Biochemist: The target is glutathione-specific gamma-glutamylcyclotransferase from Brucellaceae.

Target sequence: MDSSHTDFVFQNNVADSGSDFWVFGYGSLMWRPGFDSAENIPALLTGFSRSLCIYSHVYRGTPELPGLVLGLNSGGFCHGQAFRVTADNRLPVMNYLREREQISGVYVEKWLTVELADGRDVEALVYVADPLHKQYAGGLSAEDMALLVRRASGQAGPNRDYVANTARHLQAMDIWDERLEAVLKLLDNHTD

Starting minibinder sequence: MREPNLKSEESRRKYEEAERVAASIAAQGGMTEETKEQFAEIAQFGRETGDEELIESVEAFIFF

In silico complex, binder last:
């Protein structure tokens, strides 16, 4: 079913095409959003957490020895960034984000409430991991994640480099991601 | 739109190719095996030449 909405009331719930809208970034959108925004502010998403919950079969692993990349997984919370996109940029930014999602196809577009650092609650566009996709890697322990990350490498290089670089980007934005840091600690404590 | 700080003219041409591939995905209505291979080859080039900025720039088209 590809009906974007059952009626026009849904359009009003996510702001109409003539209004500003918000995008929530938890990963590469935060340091490489790819669009202009009028406002950029730290935000908290409750109900989803940043996790290595997507198998990578090409860029950070192979089908035979897959790696892991970031997604938003159900449960917990996520500190990220909210971007306000002006009404004038709504259509081109929405098209850009949907095109970007189509490249991998592993995410689902959702409108979710996020709490901005200044106390405002806003509805934001969020791309969460699709738990029905064959590349969904839910339910892995930090130990299982570390085993995969340690061994995997793909066309973009070792999976451990992806994880370390991602954590570094987050730290530069004053985000200490406990899940990601736990995996990195396990990688550092292992010697092959 | 912020441009990546790429290490060479060849890396810049590879990034511009990635932009064209991303645009073609929109025109086609989705990713194909050919466009997956094109992105993978560009990422591989970044790895082989040590251009981390190119690698991350290409991955930003793919992962959120």
């Amino acid at each position: 079913m590809d009906s974007s909405h059952t009626d026009f009331v849904f359009q009003n719930n996510v702001a109409d095409s003539g209004s500003d809208f918000w995008v929530f970034g938890y990963g590469s959108l935060m340091w490489r959003p790819g669009f202009d925004s009028a406002e950029n502010i730290p935000a908290l998403l409750t109900g989803f957490s940043r996790s290595l919950c997507i198998y990578s079969h090409v860029y950070r692993g192979t089908p035979e020895l897959p790696g892991l990349v970031l997604g938003l997984n159900s449960g917990g919370f996520c500190h990220g960034q909210a971007f306000r996109v002006t009404a004038d940029n709504r259509l081109p930014v929405m098209n850009y984000l949907r095109e970007r999602e189509q490249i991998s196809g592993v995410y689902v577009e959702k409108w979710l409430t996020v709490e901005l650092a200044d106390g405002r609650d806003v509805e934001a566009l969020v791309y969460v991991a699709d738990p029905l996709h064959k590349q969904y890697a839910g339910g892995l322990s930090a130990e299982d994640m570390a085993l995969l990350v340690r061994r995997a490498s793909g066309q973009a290089g070792p999976n451990r480099d992806y994880v370390a670089n991602t954590a570094r980007h987050l730290q530069a934005m004053d985000i200490w991601d406990e899940r990601l840091e736990a995996v990195l600690k396990l990688l550092d404590n292992h010697t092959d | 739109m912020r441009e990546p700080n790429l290490k060479s003219e060849e890396s810049r041409r590879k990034y511009e190719e990635a932009e064209r591939v991303a645009a073609s995905i929109a025109a086609q209505g989705g990713m194909t095996e050919e466009t997956k291979e094109q992105f993978a080859e560009i990422a591989q080039f970044g790895r082989e030449t040590g251009d981390e900025e190119l690698i991350e720039s290409v991955e930003a088209f793919i992962f959120f």

Structural biologist: All the structures and binding effects we discuss are computed predictions, not measurements.

Biochemist: What does the binder mutation E52D do?

Structural biologist: E52, in the binder's third helix, only grazes target N165. Shortening it is expected to leave affinity about the same, so the starting design remains our baseline. The aspartate has no lasting contact, and there is probably little to lose here.

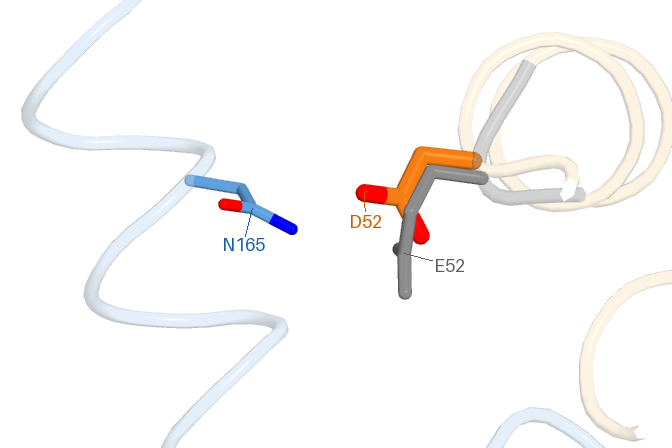
E52D near target N165, with the old side chain in gray, the new one in orange and the target in blue. Dashes in these pictures mark polar contacts in a single prediction; the text follows the consensus of the predictions, so the two can differ.

Biochemist: What about E53K, next door?

Structural biologist: Binder E53 forms a salt bridge with target R32. This mutation is expected to hurt, and it is dropped. The candidate has no reliable bound model, so I can't describe its contacts, but reversing the charge plausibly turns attraction to the arginine into repulsion.

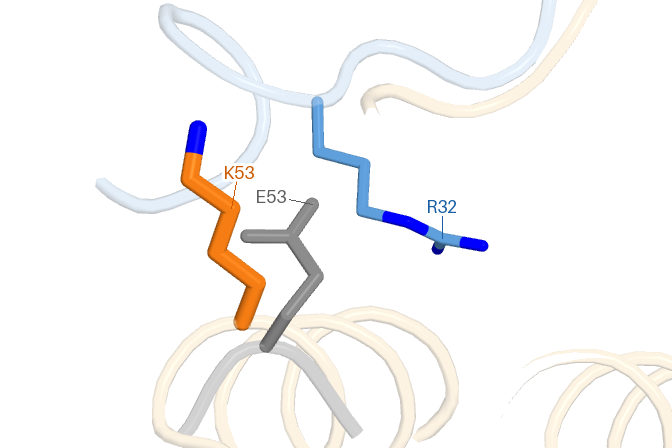
E53K, shown with target R32.

Biochemist: And F64V, at the binder's C-terminus?

Structural biologist: The phenylalanine nestles among target Y26, L29, R100, E101, Y107 and Y127, with backbone hydrogen bonds involving target G27, S28 and Y107. Valine is expected to reduce affinity, so F64 stays. The smaller residue still reaches target L29, Y107 and Y127 and bonds to the backbone of S28 and L29, but loses Y26, R100 and E101. It probably fills too little of this largely aromatic pocket.

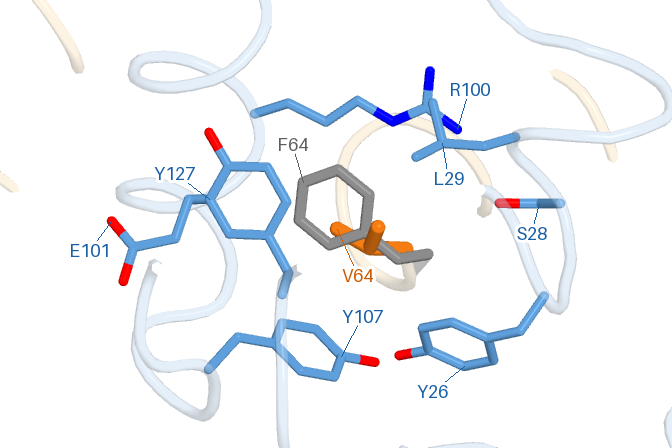
F64V among target Y26, S28, L29, R100, E101, Y107 and Y127.

Biochemist: How does S57A fare?

Structural biologist: Binder S57, in helix 3, hydrogen-bonds to target R32. No real change in affinity is expected, and the baseline stands. Alanine lacks the hydroxyl and merely brushes the arginine. The bond may be dispensable because binder E53 and E56 already hold that residue through salt bridges.

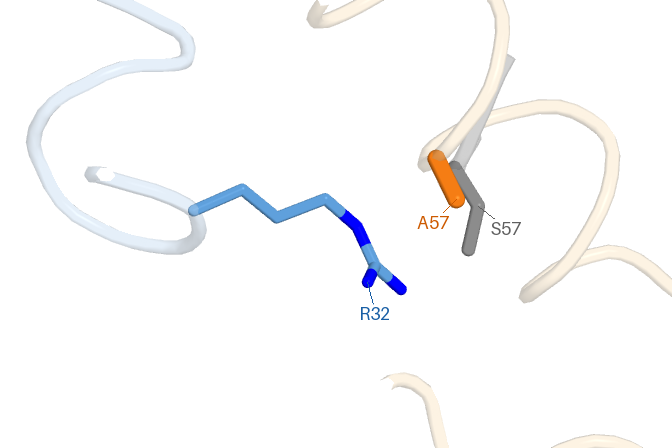
S57A beside target R32.

Biochemist: What happens with R2M?

Structural biologist: R2 lies in the binder's N-terminal loop, in glancing contact with target P33. The mutation is expected neither to help nor to hurt, and isn't kept. Methionine finds no stable partner, which suggests that this position is peripheral.

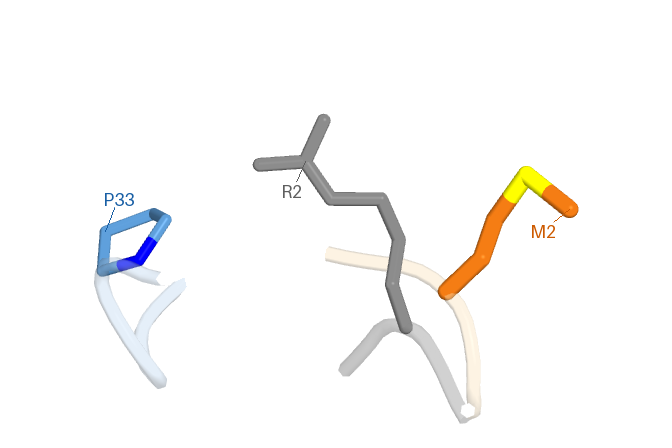
R2M near target P33.

Biochemist: R47K exchanges one positive side chain for another. Does it matter?

Structural biologist: From binder helix 2, R47 hydrogen-bonds to the backbone of target Q155 and lies against A156 and G157. Predicted affinity holds about level, so arginine remains. Lysine loses the hydrogen bond but still rests on target A156 and G157, so a long side chain along this loop may be enough.

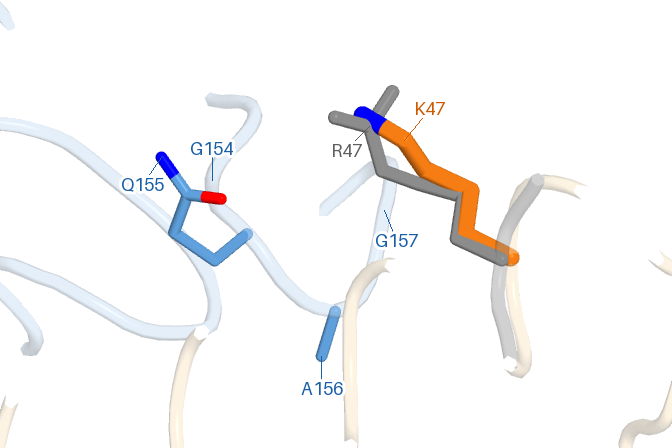
R47K along target G154, Q155, A156 and G157.

Biochemist: And Y15F, in the binder's first helix?

Structural biologist: Y15 has no persistent contact with the target. Removing its hydroxyl is expected to be neutral, and the baseline is unchanged. Phenylalanine doesn't engage the target either, as fits a position away from the interface.

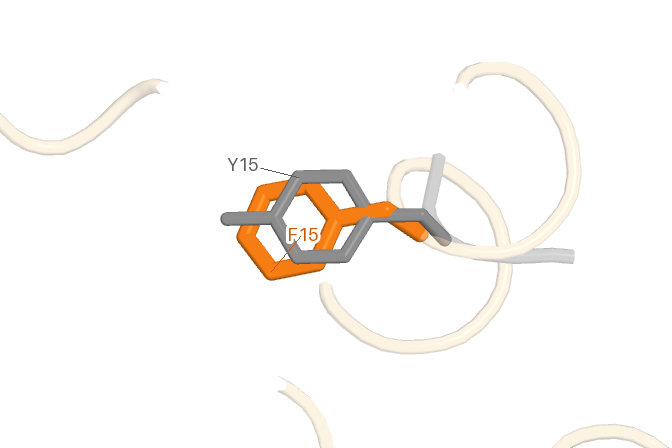
Y15F, with no target residue close enough to be drawn.

Biochemist: What does F61I do?

Structural biologist: Binder F61, in helix 3, just skims target R100 and I103. This candidate is expected to bind much like the baseline and is set aside. Isoleucine skims the same residues, although binder F64 loses its backbone bond to target G27. The ring at position 61 seems unnecessary.

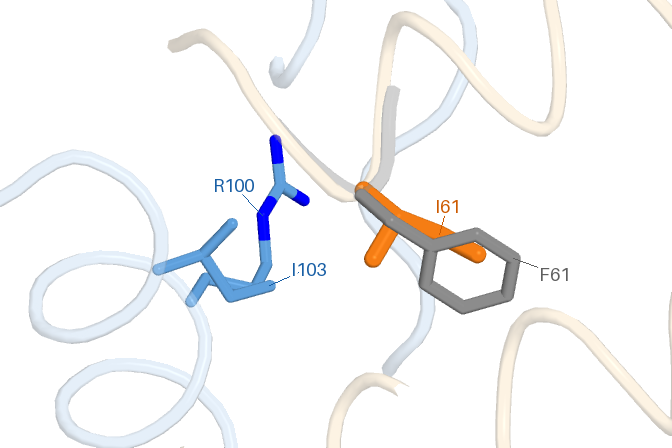
F61I beside target R100 and I103.

Biochemist: And F61Y at the same position?

Structural biologist: Starting from the same light contacts with target R100 and I103, it is expected to make little difference, so F61 stays. Tyrosine settles against target I103, and backbone hydrogen bonds appear between binder E53 and target R32, and between binder I62 and target S104. Added contacts evidently need not raise predicted affinity.

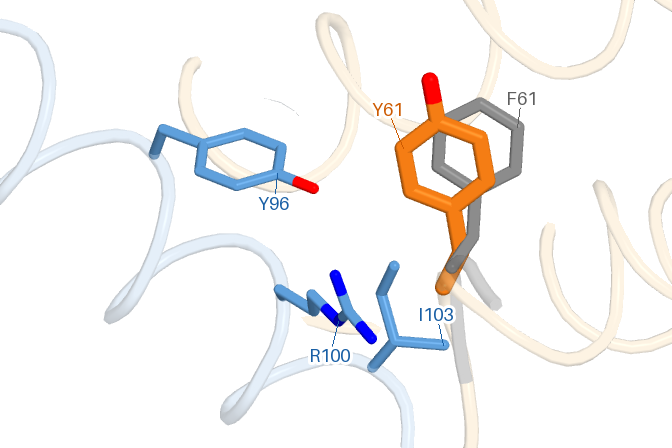
F61Y with target Y96, R100 and I103.

Biochemist: How about E59Y?

Structural biologist: Binder E59, in helix 3, makes a salt bridge with target R60 and touches A156. Tyrosine is expected to reduce affinity sharply and is rejected. No dependable bound arrangement emerges. The likely causes are the lost charge pair and perhaps a ring too bulky for the site.

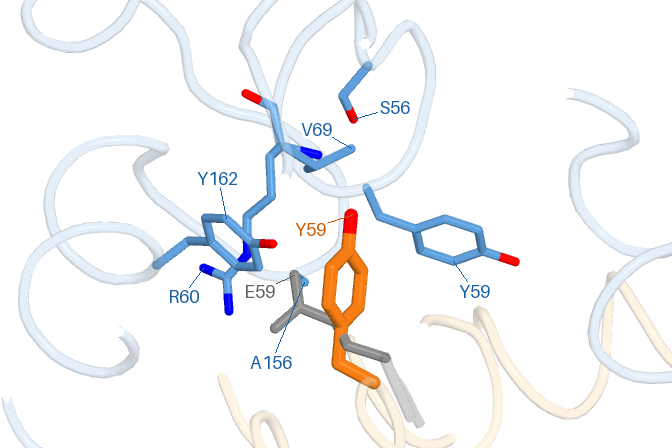
Binder mutation E59Y among target S56, Y59, R60, V69, A156 and Y162.

Biochemist: What comes of A43M?

Structural biologist: A43, in binder helix 2, rests against target A156. Methionine is expected to enhance affinity greatly, and this candidate becomes the baseline. The longer side chain keeps that contact and also reaches target Y59 and Q155, probably filling space that alanine leaves empty.

Its neighbours adjust too. Binder E59 now touches target Y162, binder E56 gains a hydrogen bond to target N165 while losing its packing against H169, and binder R47 shifts from target A156 and G157 to Q155.

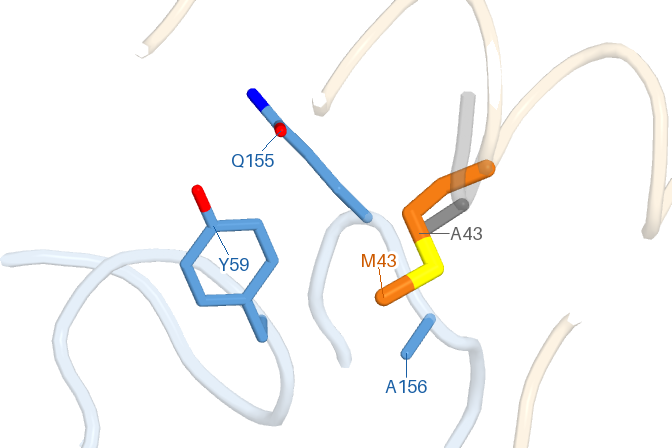
A43M with target Y59, Q155 and A156.

Biochemist: On that baseline, what does E59K do?

Structural biologist: Here binder E59 pairs with target R60 and leans on Y162. Lysine is expected to hurt badly, so glutamate stays. The candidate can't be placed on the target with confidence, but a positive charge facing an arginine should be unfavourable. Since tyrosine also fares poorly, the lost salt bridge is the simplest shared explanation.

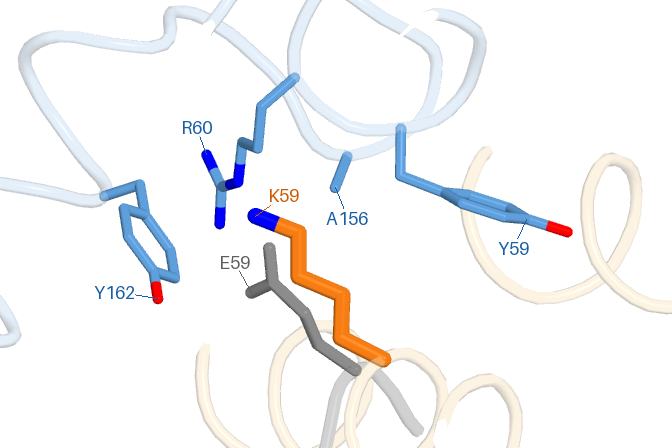
E59K laid onto the earlier design's pose, with target Y59, R60, A156 and Y162.

Biochemist: And Q44R?

Structural biologist: Q44, in binder helix 2, contacts target Q155 in the starting design but has no consistent partner in the current baseline. Arginine is expected to help, and it joins A43M in the new baseline. It hydrogen-bonds to target Q155, plausibly because it is longer and carries a strong donor group. Meanwhile, binder M43 and R47 stop packing against that glutamine, R47 returns to target A156 and G157, and binder K36 gains a backbone hydrogen bond to target Y59.

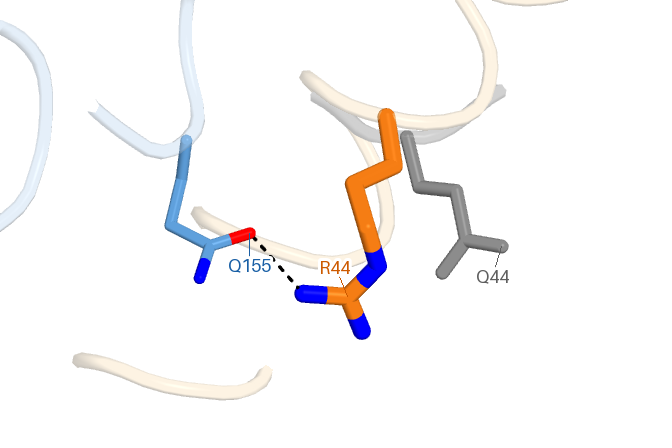
Q44R beside target Q155.

Biochemist: What is the effect of I55V?

Structural biologist: Binder I55, in helix 3, sits against target A156. Affinity is expected to stay about where it is, and the mutation isn't carried forward. Valine preserves the contact, so the extra carbon appears to add little. Nearby, binder R44 gains packing against target Q155, while binder R47 loses it against target A156 and G157.

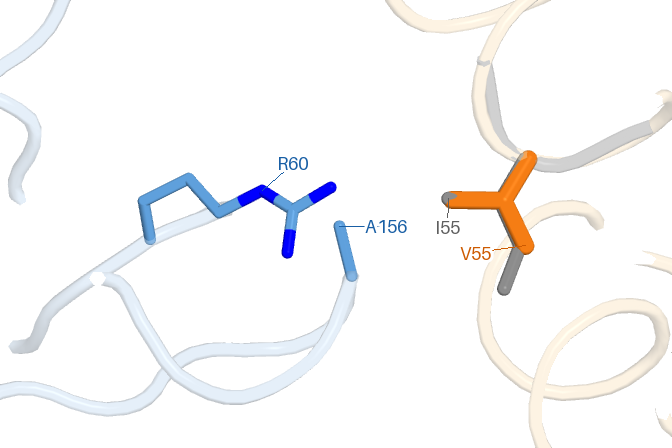
I55V near target R60 and A156.

Biochemist: How does I62Y turn out?

Structural biologist: I62, at the end of binder helix 3, fits against target Y59 and I103 and has a backbone hydrogen bond with S104. The mutation is expected to reduce affinity severely and is discarded. Yet tyrosine touches all those residues and hydrogen-bonds to target Y59, so its own contacts don't explain the result.

Its bulk may unsettle the surrounding fit. Among other shifts, binder K36 loses its bond to target Y59, and binder F64 trades a backbone-to-backbone bond with target S28 for one with Y26.

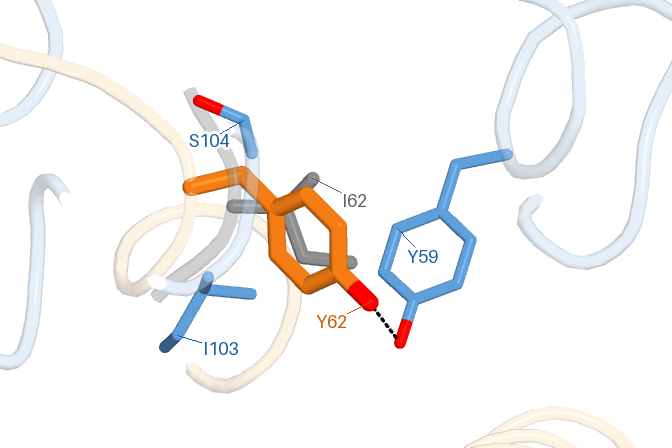
I62Y with target Y59, I103 and S104.

Biochemist: What about E52T?

Structural biologist: In this baseline, binder E52 hydrogen-bonds to target N165. Threonine is expected to have no appreciable effect, so E52 remains. The new residue only brushes the asparagine, while binder R44 gains packing against target Q155. Together with E52D, this suggests that little depends on position 52.

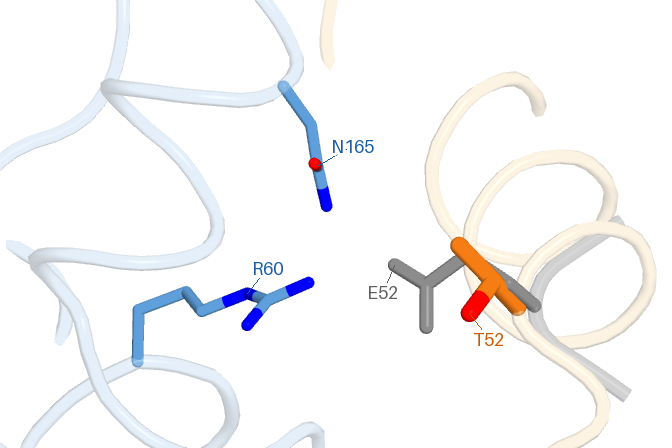
E52T near target R60 and N165.

Biochemist: What does I25A do?

Structural biologist: I25, in binder helix 1, presses against target I103. Alanine is expected to enhance affinity, and the baseline takes it on. It still touches that isoleucine, while binder M31 gains a backbone-to-backbone hydrogen bond with target I103 and a contact with Y59. Binder I62 loses its contact with target I103. The smaller side chain may let the loop carrying M31 settle closer to the target.

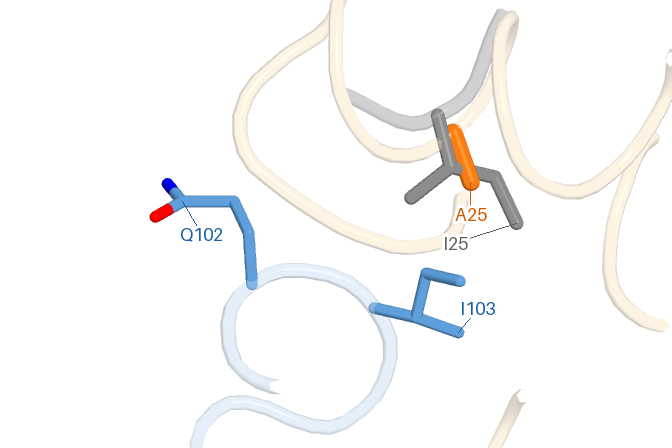
I25A beside target Q102 and I103.

Biochemist: And A26G?

Structural biologist: Binder A26, also in helix 1, lies against target E99. Expected affinity is essentially unchanged, and alanine stays. Glycine makes only faint contact with target E99, Q102 and I103, so the methyl group probably contributes little.

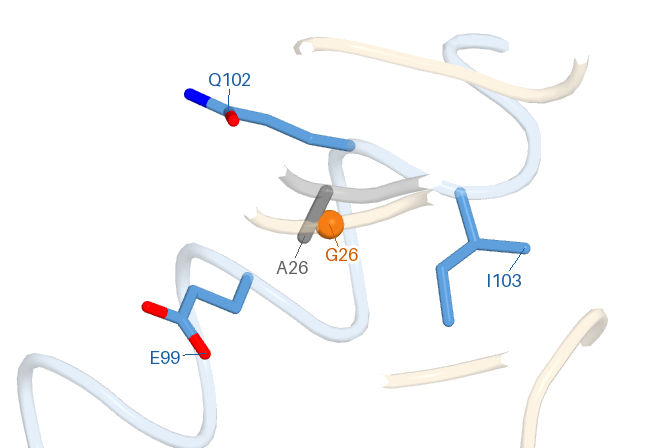
A26G with target E99, Q102 and I103.

Biochemist: Which candidate is best overall?

Structural biologist: The one combining A43M, Q44R and I25A. Together they are expected to enhance affinity greatly over the starting design, and the interface is modelled with confidence.

Final sequence: MREPNLKSEESRRKYEEAERVAASAAAQGGMTEETKEQFAEIMRFGRETGDEELIESVEAFIFF

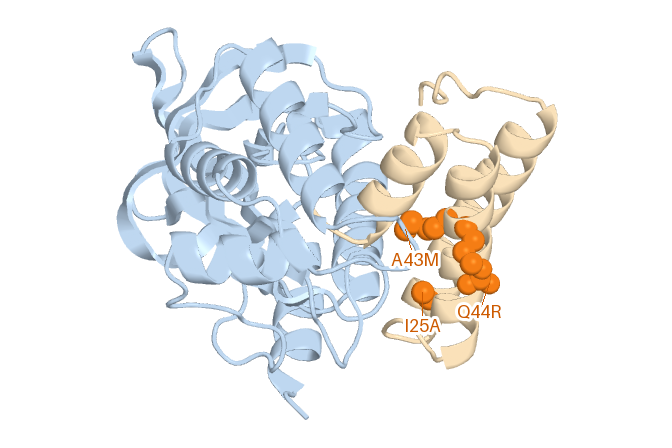
The final complex, with the target in pale blue, the binder in pale orange and the side chains from I25A, A43M and Q44R as orange spheres.

Biochemist: So what does this target want from a binder?

Structural biologist: The predictions favor acidic side chains facing its arginines, above all binder E59 at target R60, and also binder E53 at target R32. They favor a large aromatic at binder position 64, in the pocket lined by target Y26, L29, Y107 and Y127, and a compact hydrophobic residue such as isoleucine at binder position 62.

In the binder's other helices, they prefer a long, flexible nonpolar side chain at 43, spanning target Y59 and A156, a long hydrogen-bond donor at 44 for target Q155, and a small residue at 25 beside target I103. Binder positions 2, 15, 26, 47, 52, 55, 57 and 61 tolerate the substitutions tried, without clear gain. The changes to avoid, on these predictions, are reversing the charge at 53, giving up the acid at 59, shrinking the side chain at 64 and putting a bulky ring at 62.